# Fitting a nanobody to a gamma-glutamylcyclotransferase family protein

The surface this nanobody covers is a patch of loops and neighbouring helices on its target, a gamma-glutamylcyclotransferase family protein. It mixes nonpolar side chains with polar groups and exposed backbone.

Target sequence: MKNRVAVYGTLKQGLANHHYLEKARFLGKDSVTNLVLYDLGPYPGAKLATSKGIEIEIYEVDSLTLAQLDQLEGVNRQNNEQGLYYRTQLKTRLGPAWVYIYNPSVNDRTPIRQGGWPLEKI

Starting nanobody: EVQLVESGGGVVQPGGSLRLSCAASGFTISSARLYWYRQAAGIERELIASINIDGYTFYVDSVKGRFTISRDNSENTMYLQMNSLRAEDTGLYYCTAANFKYVNGRWTEGIYWGQGTLVTVSS

Co-folded model of the target and the binder:
Amino acid sequence: MKNRVAVYGTLKQGLANHHYLEKARFLGKDSVTNLVLYDLGPYPGAKLATSKGIEIEIYEVDSLTLAQLDQLEGVNRQNNEQGLYYRTQLKTRLGPAWVYIYNPSVNDRTPIRQGGWPLEKI
Amino acid sequence: EVQLVESGGGVVQPGGSLRLSCAASGFTISSARLYWYRQAAGIERELIASINIDGYTFYVDSVKGRFTISRDNSENTMYLQMNSLRAEDTGLYYCTAANFKYVNGRWTEGIYWGQGTLVTVSS
Repeated sequence: MKNRVAVYGTLKQGLANHHYLEKARFLGKDSVTNLVLYDLGPYPGAKLATSKGIEIEIYEVDSLTLAQLDQLEGVNRQNNEQGLYYRTQLKTRLGPAWVYIYNPSVNDRTPIRQGGWPLEKI
Repeated sequence: EVQLVESGGGVVQPGGSLRLSCAASGFTISSARLYWYRQAAGIERELIASINIDGYTFYVDSVKGRFTISRDNSENTMYLQMNSLRAEDTGLYYCTAANFKYVNGRWTEGIYWGQGTLVTVSS
């Protein structure tokens, strides 16, 4: 069974966890206005909130890859609130895709409301 | 209390080797994502290597093939083996851990930083 996954963090091409998508098919990029990212240091977290456009990469993954991503993200499929992240459907220009949403509070974190993570260095 | 204590920094000639250690207390390193960062003078910290809970390792291109991250769960210690050292490897080296806890019905995340250990590669 095939799934679409939208990624915004360390799973992106060239970043630390991209190898989890090595067998996945890259479908394209999009910019979505219903995510805000928060810089957590080694990786970002997303909240469902209005933004000026957050860059995502979209991949087609099989069920095994999706399970590996759930494990990486600490997802609890039986109770979304008990995972570090949970996944939900996000509308994209390539169709609906799973996206990982960070459960812990981000009130003390730096938001990213446009562009992507990591922030470009000058 | 969570603590990360780096050691093993020092002065070495180009082409030399050093092994950095990061001793952890207050959590079990097998349950954490672990990272090495480096900070050269006048530059922001940069990630150089990481090891995930499942043991997958990542290296930035500038250290790939020369540095090896590892962990010893019995010693609760992470290591960075640095070979073929260059002058541009000079900097303050930090270890970092991201450890997850389930507290009062909620997952929380702690991200902890060590104090750093200085590596100087001088010609």

Numbering runs sequentially along each chain, not by an antibody scheme, and CDR1, CDR2 and CDR3 are the nanobody's binding loops. Each step makes substitutions in the running best and is compared with it. All structures and changes in binding are computed, not measured.

## The binding loops across the patch

Step 1. Is complex formation predicted to be favoured or disfavoured by F58V/Y102F?

Result: Strongly disfavoured. In the starting binder, F58 rests on target L15 and A16, and binder Y102 lies against target Q82. The variant cannot be placed reliably. Valine may be too short to replace the ring at 58, but its effect cannot be separated from the lost hydroxyl at 102.

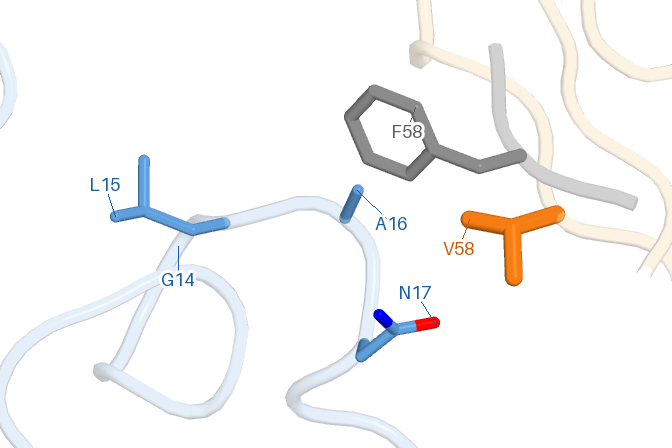
F58V beside target G14, L15, A16 and N17, with the old side chain gray, the new one orange and target residues blue. In every panel, a dashed line is a polar contact in that particular model; the description keeps to bonds found in a majority of the models.

Step 2. What consequence does Y35W/Y56G/I111L have for predicted binding?

Result: Predicted binding becomes much weaker. Binder Y35 normally touches target P42, Y56 packs against and hydrogen-bonds to target H19, and I111 covers target L40 and P42. No dependable complex emerges. Glycine deletes a whole ring, and the other substitutions reshape the fit around P42; either could matter.

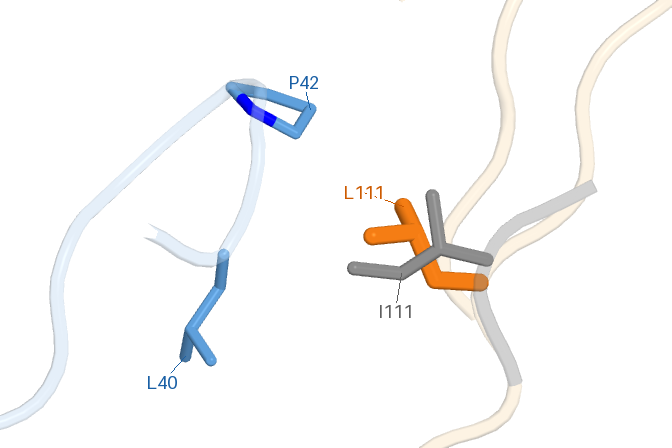
I111L beside target L40 and P42.

Step 3. Is R33P/E109D/I111M expected to be affinity-enhancing, affinity-reducing or neutral?

Result: Sharply affinity-reducing, as predicted. Binder R33 hydrogen-bonds to target Y43 and the L72 backbone, while E109 bonds to target Y43 and the target's own Y102. The variant's position is uncertain. Proline cannot donate those bonds and aspartate has less reach than glutamate, though methionine may also fit poorly at 111.

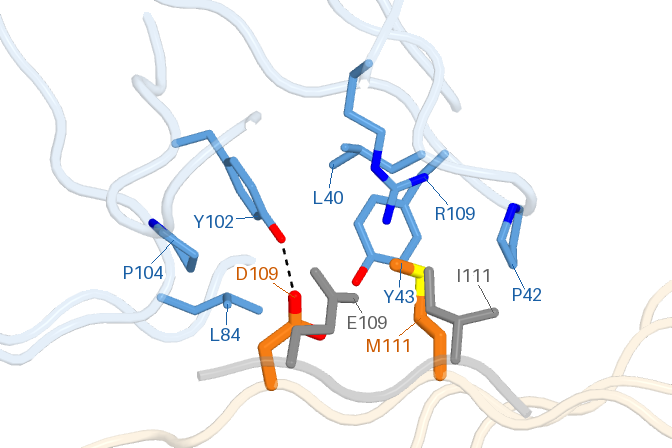
I111M and E109D near target L40, P42, Y43, L84 and Y102.

Step 4. For predicted binding, is F58Y/Y102N an upgrade or a downgrade?

Result: A downgrade. Binder Y58 still covers target L15 and A16 and adds a hydrogen bond to the G14 backbone. However, binder N102 only grazes target Q82, and R33 stops packing against target Y43. The new bond apparently fails to repay the lost packing.

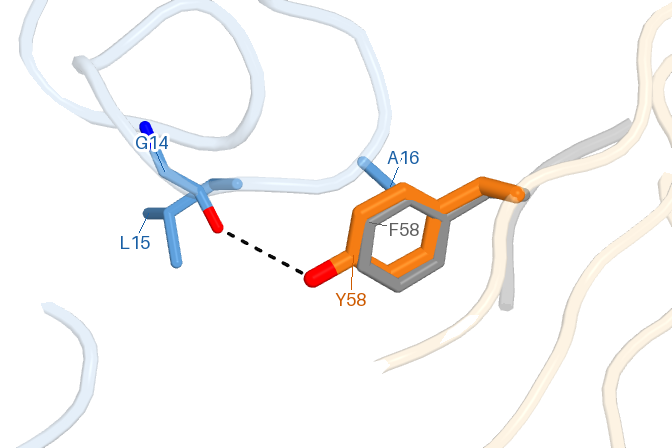
F58Y beside target G14, L15 and A16.

Step 5. Any predicted binding penalty from F58K/A98L/E109H?

Result: Yes, a large one. Binder A98 and E109 both sit against target Y43 beforehand, and no reliable arrangement is found afterwards. Leucine could crowd that tyrosine, histidine removes a carboxylate beside it, and lysine brings charge to the nonpolar site of F58.

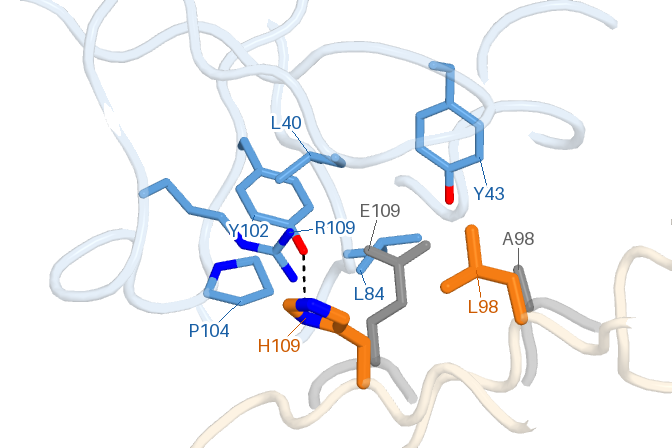
E109H and A98L near target L40, Y43, L84 and Y102.

Step 6. Does F58K/F100R/E109H favour or disfavour formation of the modelled complex?

Result: It strongly disfavours it. Binder F100, which rests on target L84, is replaced alongside two substitutions from step 5. With no trustworthy structure for the variant, the arginine's own effect remains unknown.

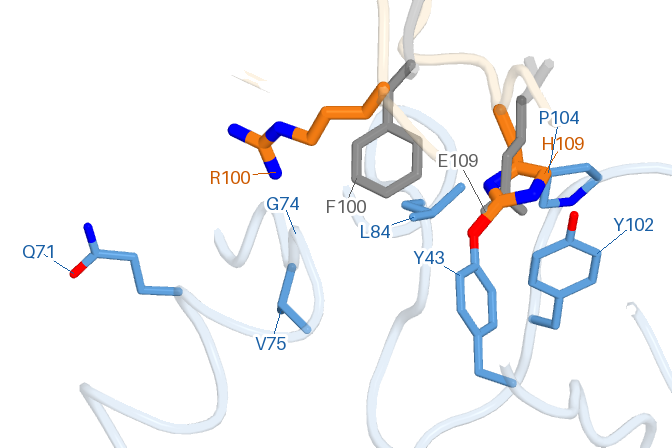
E109H and F100R near target Y43, Q71, G74, L84 and Y102.

Step 7. What does R33L/D54L do to computed binding?

Result: Computed binding becomes far weaker. Leucine side chains can reproduce neither the hydrogen bonds of R33 to target Y43 and L72 nor that of D54 to target Y20. Losing these together may explain the result, but the variant settles into no convincing position.

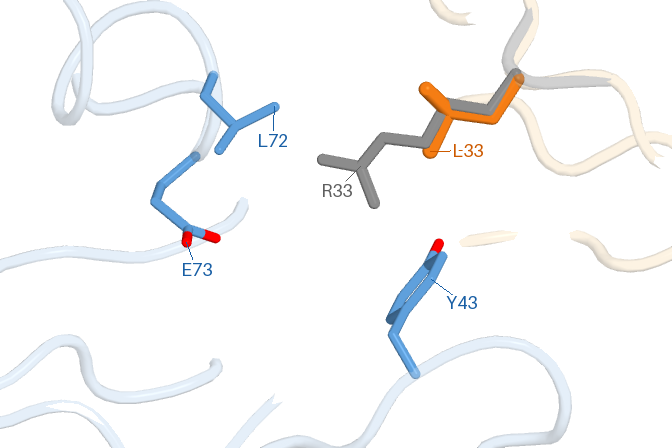
R33L overlaid on the earlier design's pose, near target Y43, L72 and E73.

Step 8. Does R33F/F100R/I111A enhance predicted affinity, reduce it or leave it alone?

Result: It reduces it greatly. The original residues touch target Y43 and L72, L84, and L40 and P42, respectively. The new contacts are unresolved. Alanine probably leaves L40 and P42 poorly covered, although any of the three substitutions could contribute.

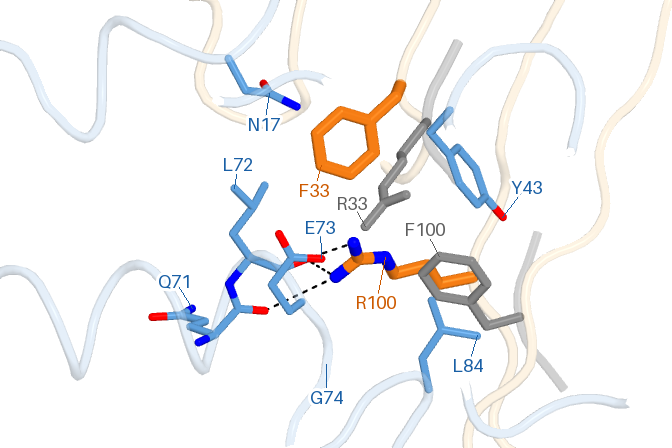
F100R and R33F near target Y43, Q71, L72, G74 and L84.

Step 9. Is F58K/E109H an upgrade or a downgrade for modelled binding?

Result: A severe downgrade. This pair alters the contacts with target L15 and A16 and with target Y43, L84 and Y102, and again yields no credible complex. Because it suffices for a large loss, steps 5 and 6 say little about A98L or F100R.

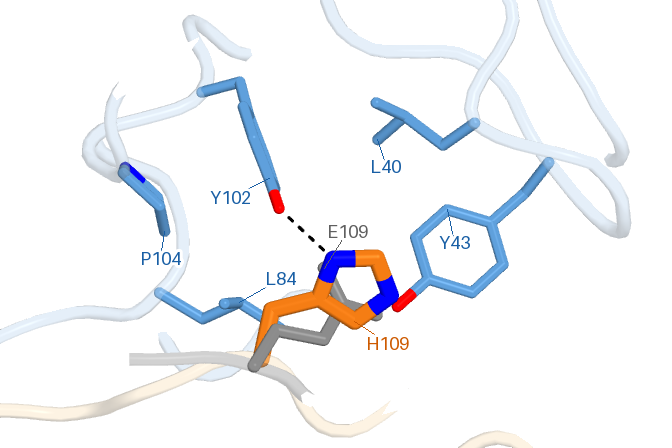
E109H near target L40, Y43, L84 and Y102.

## CDR3 and the surface around target Y43 and L84

Step 10. Is any binding penalty expected from E109Y/I111V?

Result: Yes, a heavy one. Binder E109 fits against target Y43 and L84, and I111 against target L40 and P42. The variant has no dependable placement. Tyrosine may be too bulky at the first site, and valine too small at the second. The starting design is still the running best.

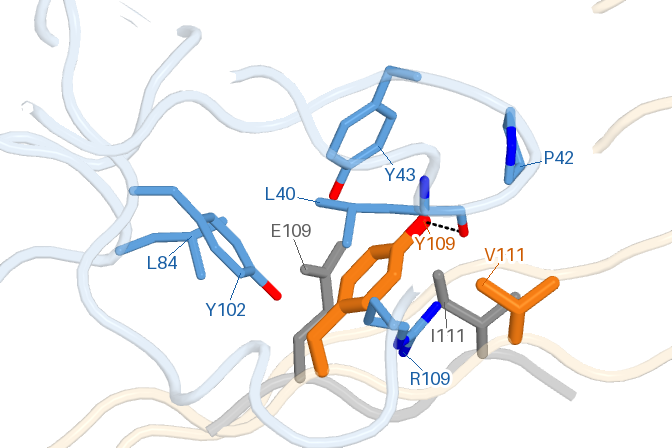
E109Y and I111V near target L40, P42, Y43, L84 and Y102.

Step 11. Is complex formation predicted to be favoured or disfavoured by S31N/F100M/W107T?

Result: Favoured, and this variant becomes the running best. Binder M100 keeps the contact with target L84 and also reaches G74. T107 gives up the tryptophan's packing on target Q82 but still touches G83 and L84, and bonds to Q82 backbone to backbone, which needs no large ring. Position 31 makes no lasting contact before or after.

Elsewhere, binder F58 gains packing on target G14 and E109 on target Y102, while the hydrogen bonds from R33 to target L72 and from D54 to target Y20 disappear. Slimmer CDR3 side chains may let the binder seat better, but no single substitution can take the credit.

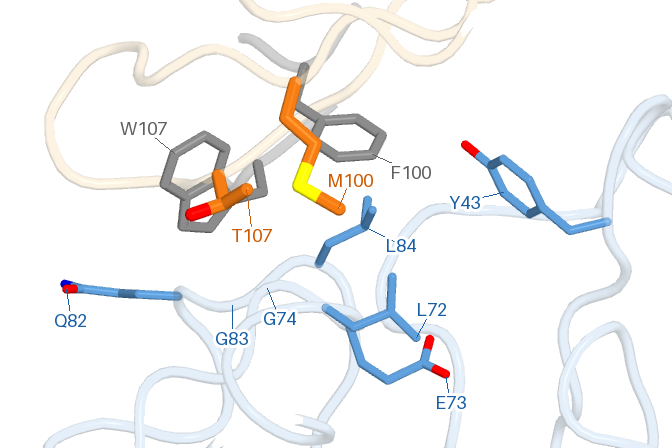
W107T and F100M near target G74, Q82, G83 and L84.

Step 12. What consequence does R33F/E109H have for modelled binding?

Result: Modelled binding becomes weaker. Binder F33 touches target L72 in place of the arginine's bond and packing with Y43. H109 preserves the hydrogen bond to target Y43 and the packing on Y43 and L84, but loses target Y102. Binder D54 regains its bond to target Y20, seemingly too little compensation.

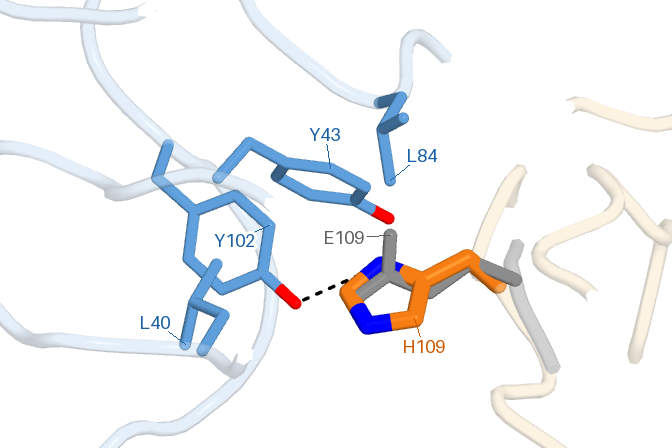
E109H beside target L40, Y43, L84 and Y102.

Step 13. In predicted affinity, is A98I/E109W enhancing, reducing or neutral?

Result: Strongly reducing. Both binder A98 and E109 lie against target Y43, and both replacements are larger. Crowding is plausible, as is the loss of the glutamate's hydrogen bonds, but there is no reliable structure to distinguish them.

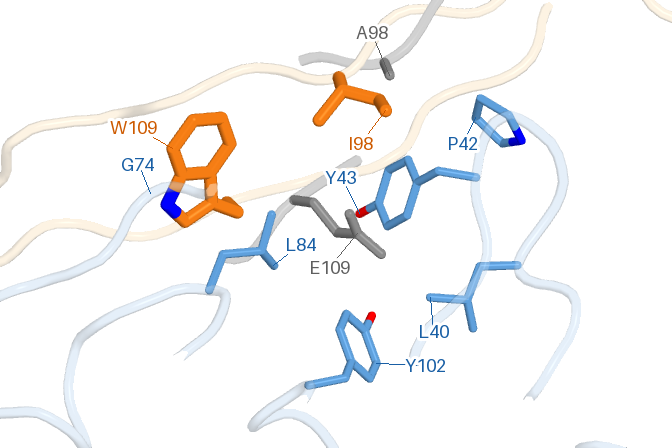
E109W and A98I near target L40, P42, Y43, L84 and Y102.

## CDR2 and the margins of the interface

Step 14. For computed binding, is N52D/Y56A an upgrade or a downgrade?

Result: A large downgrade. Binder N52 hydrogen-bonds to target N17, and Y56 leans on target H19. The variant's placement is uncertain. Aspartate exchanges a hydrogen-bond donor for a negative charge and alanine removes the ring, so CDR2 may lose its hold here.

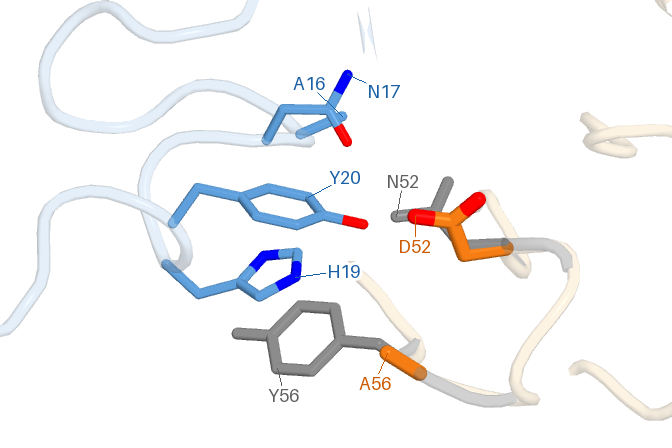
N52D and Y56A overlaid on the earlier design's pose, near target A16, N17, H19 and Y20.

Step 15. Any predicted binding penalty from I53K/N99E?

Result: None; it is a bonus, and both substitutions join the running best. Neither position touches the target consistently, before or after, and binder R33 loses its packing on target Y43. The contacts do not explain this gain.

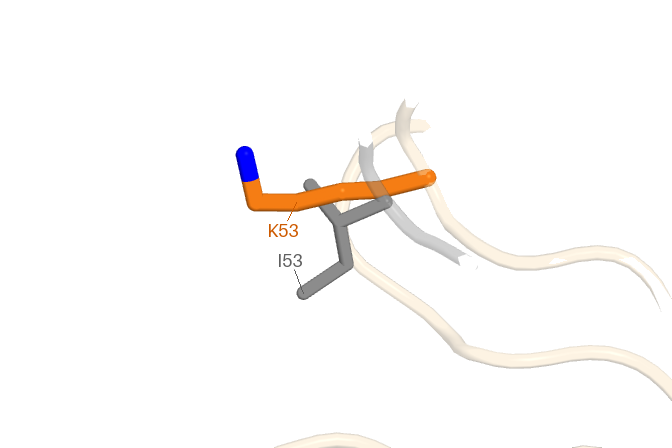
I53K, with no target residue near enough to be drawn.

## CDR1, CDR3 and the target loops

Step 16. Does R33V/M100R favour or disfavour formation of the modelled complex?

Result: It favours it, and the pair is carried forward. By now binder R33 only brushes target L72, so little is probably sacrificed when V33 makes no steady contact. Binder R100 trades the methionine's packing on target G74 for hydrogen bonds to the backbone of Q71 and L72. Arginine's long, positive side chain suits backbone carbonyls near a helix end.

Meanwhile, binder E109 loses its packing on target Y43 and its contacts with target Y102. The new bonds may outweigh those losses, although neither substitution is tested alone. Arginine at 100 also appears in steps 6 and 8, with different companions on a different background.

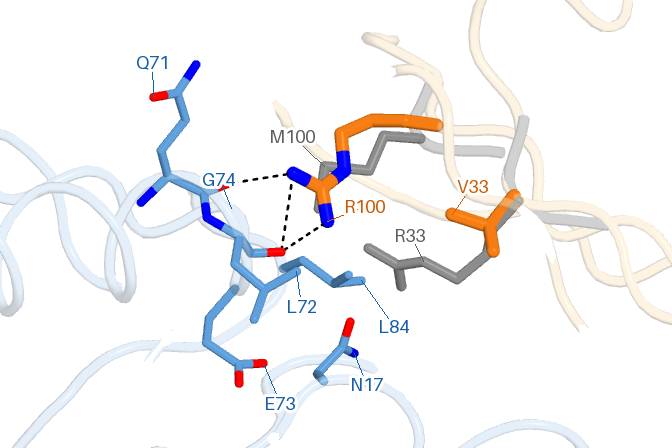
M100R and R33V near target Q71, L72, E73, G74 and L84.

Step 17. How does T107Y/E109H/I111T affect predicted binding?

Result: Predicted binding becomes much weaker. In the running best, T107 lies along target Q82, G83 and L84, E109 bonds to target Y43, and I111 covers target L40, P42 and Y43. No convincing complex survives the change. Threonine may be too small and polar for the site of I111, though the rings introduced at 107 and 109 could also interfere.

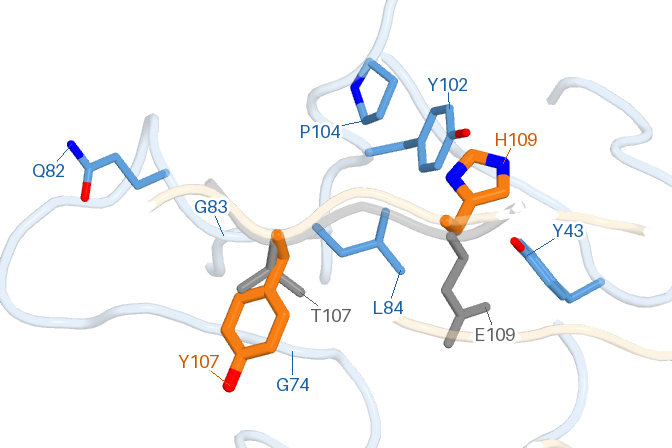
T107Y and E109H near target Y43, Q82, G83, L84 and Y102.

Step 18. Is Y35I/F58I/E109W expected to be affinity-enhancing, affinity-reducing or neutral?

Result: A steep reduction in affinity is predicted. Binder Y35 rests on target P42, F58 spans target G14, L15 and A16, and E109 engages target Y43 and L84. The variant cannot be positioned with confidence. Branched isoleucines may be poor replacements for flat rings, and tryptophan may crowd position 109.

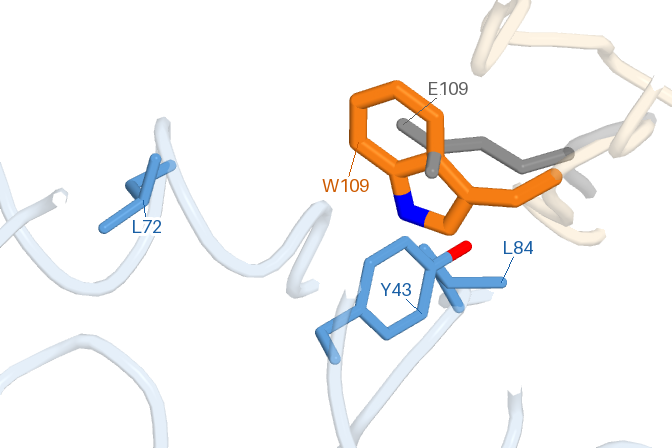
E109W overlaid on the earlier design's pose, near target Y43, L72 and L84.

## The whole interface

The overall best is the design from step 16, which carries S31N/R33V/I53K/N99E/F100R/W107T relative to the start. It is predicted to bind far better than the starting nanobody, and its interface is modelled with confidence.

Final sequence: EVQLVESGGGVVQPGGSLRLSCAASGFTISNAVLYWYRQAAGIERELIASINKDGYTFYVDSVKGRFTISRDNSENTMYLQMNSLRAEDTGLYYCTAAERKYVNGRTTEGIYWGQGTLVTVSS

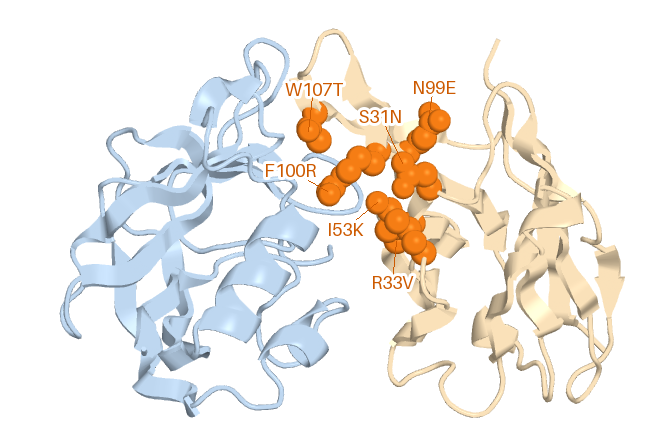
The final complex, with the target pale blue, the binder pale orange and side chains that differ from the start as orange spheres.

The predictions favour a binder that covers the target's nonpolar spots with well-matched shapes. That means aromatic rings at binder 35, 56 and 58, against target P42, H19 and G14 to A16 respectively, and isoleucine at 111 against target L40, P42 and Y43.

They also favour hydrogen bonds to the target's backbone. Binder R100 reaches target Q71 and L72, R106 bonds to target E81, and the main chain of a compact T107 pairs with target Q82. Glutamate at 109 bonds to target Y43, and framework E46 forms a salt bridge with target K121, although E46 and R106 are never varied. Positions 31, 33, 53 and 99 need no steady contact in this design.

The changes to avoid are removing the rings at 35, 56 or 58, adding bulk at 98, and replacing E109 or I111. Every variant that does so is predicted to bind worse, but each carries several substitutions, so these cautions apply more firmly to the combinations than to any one residue.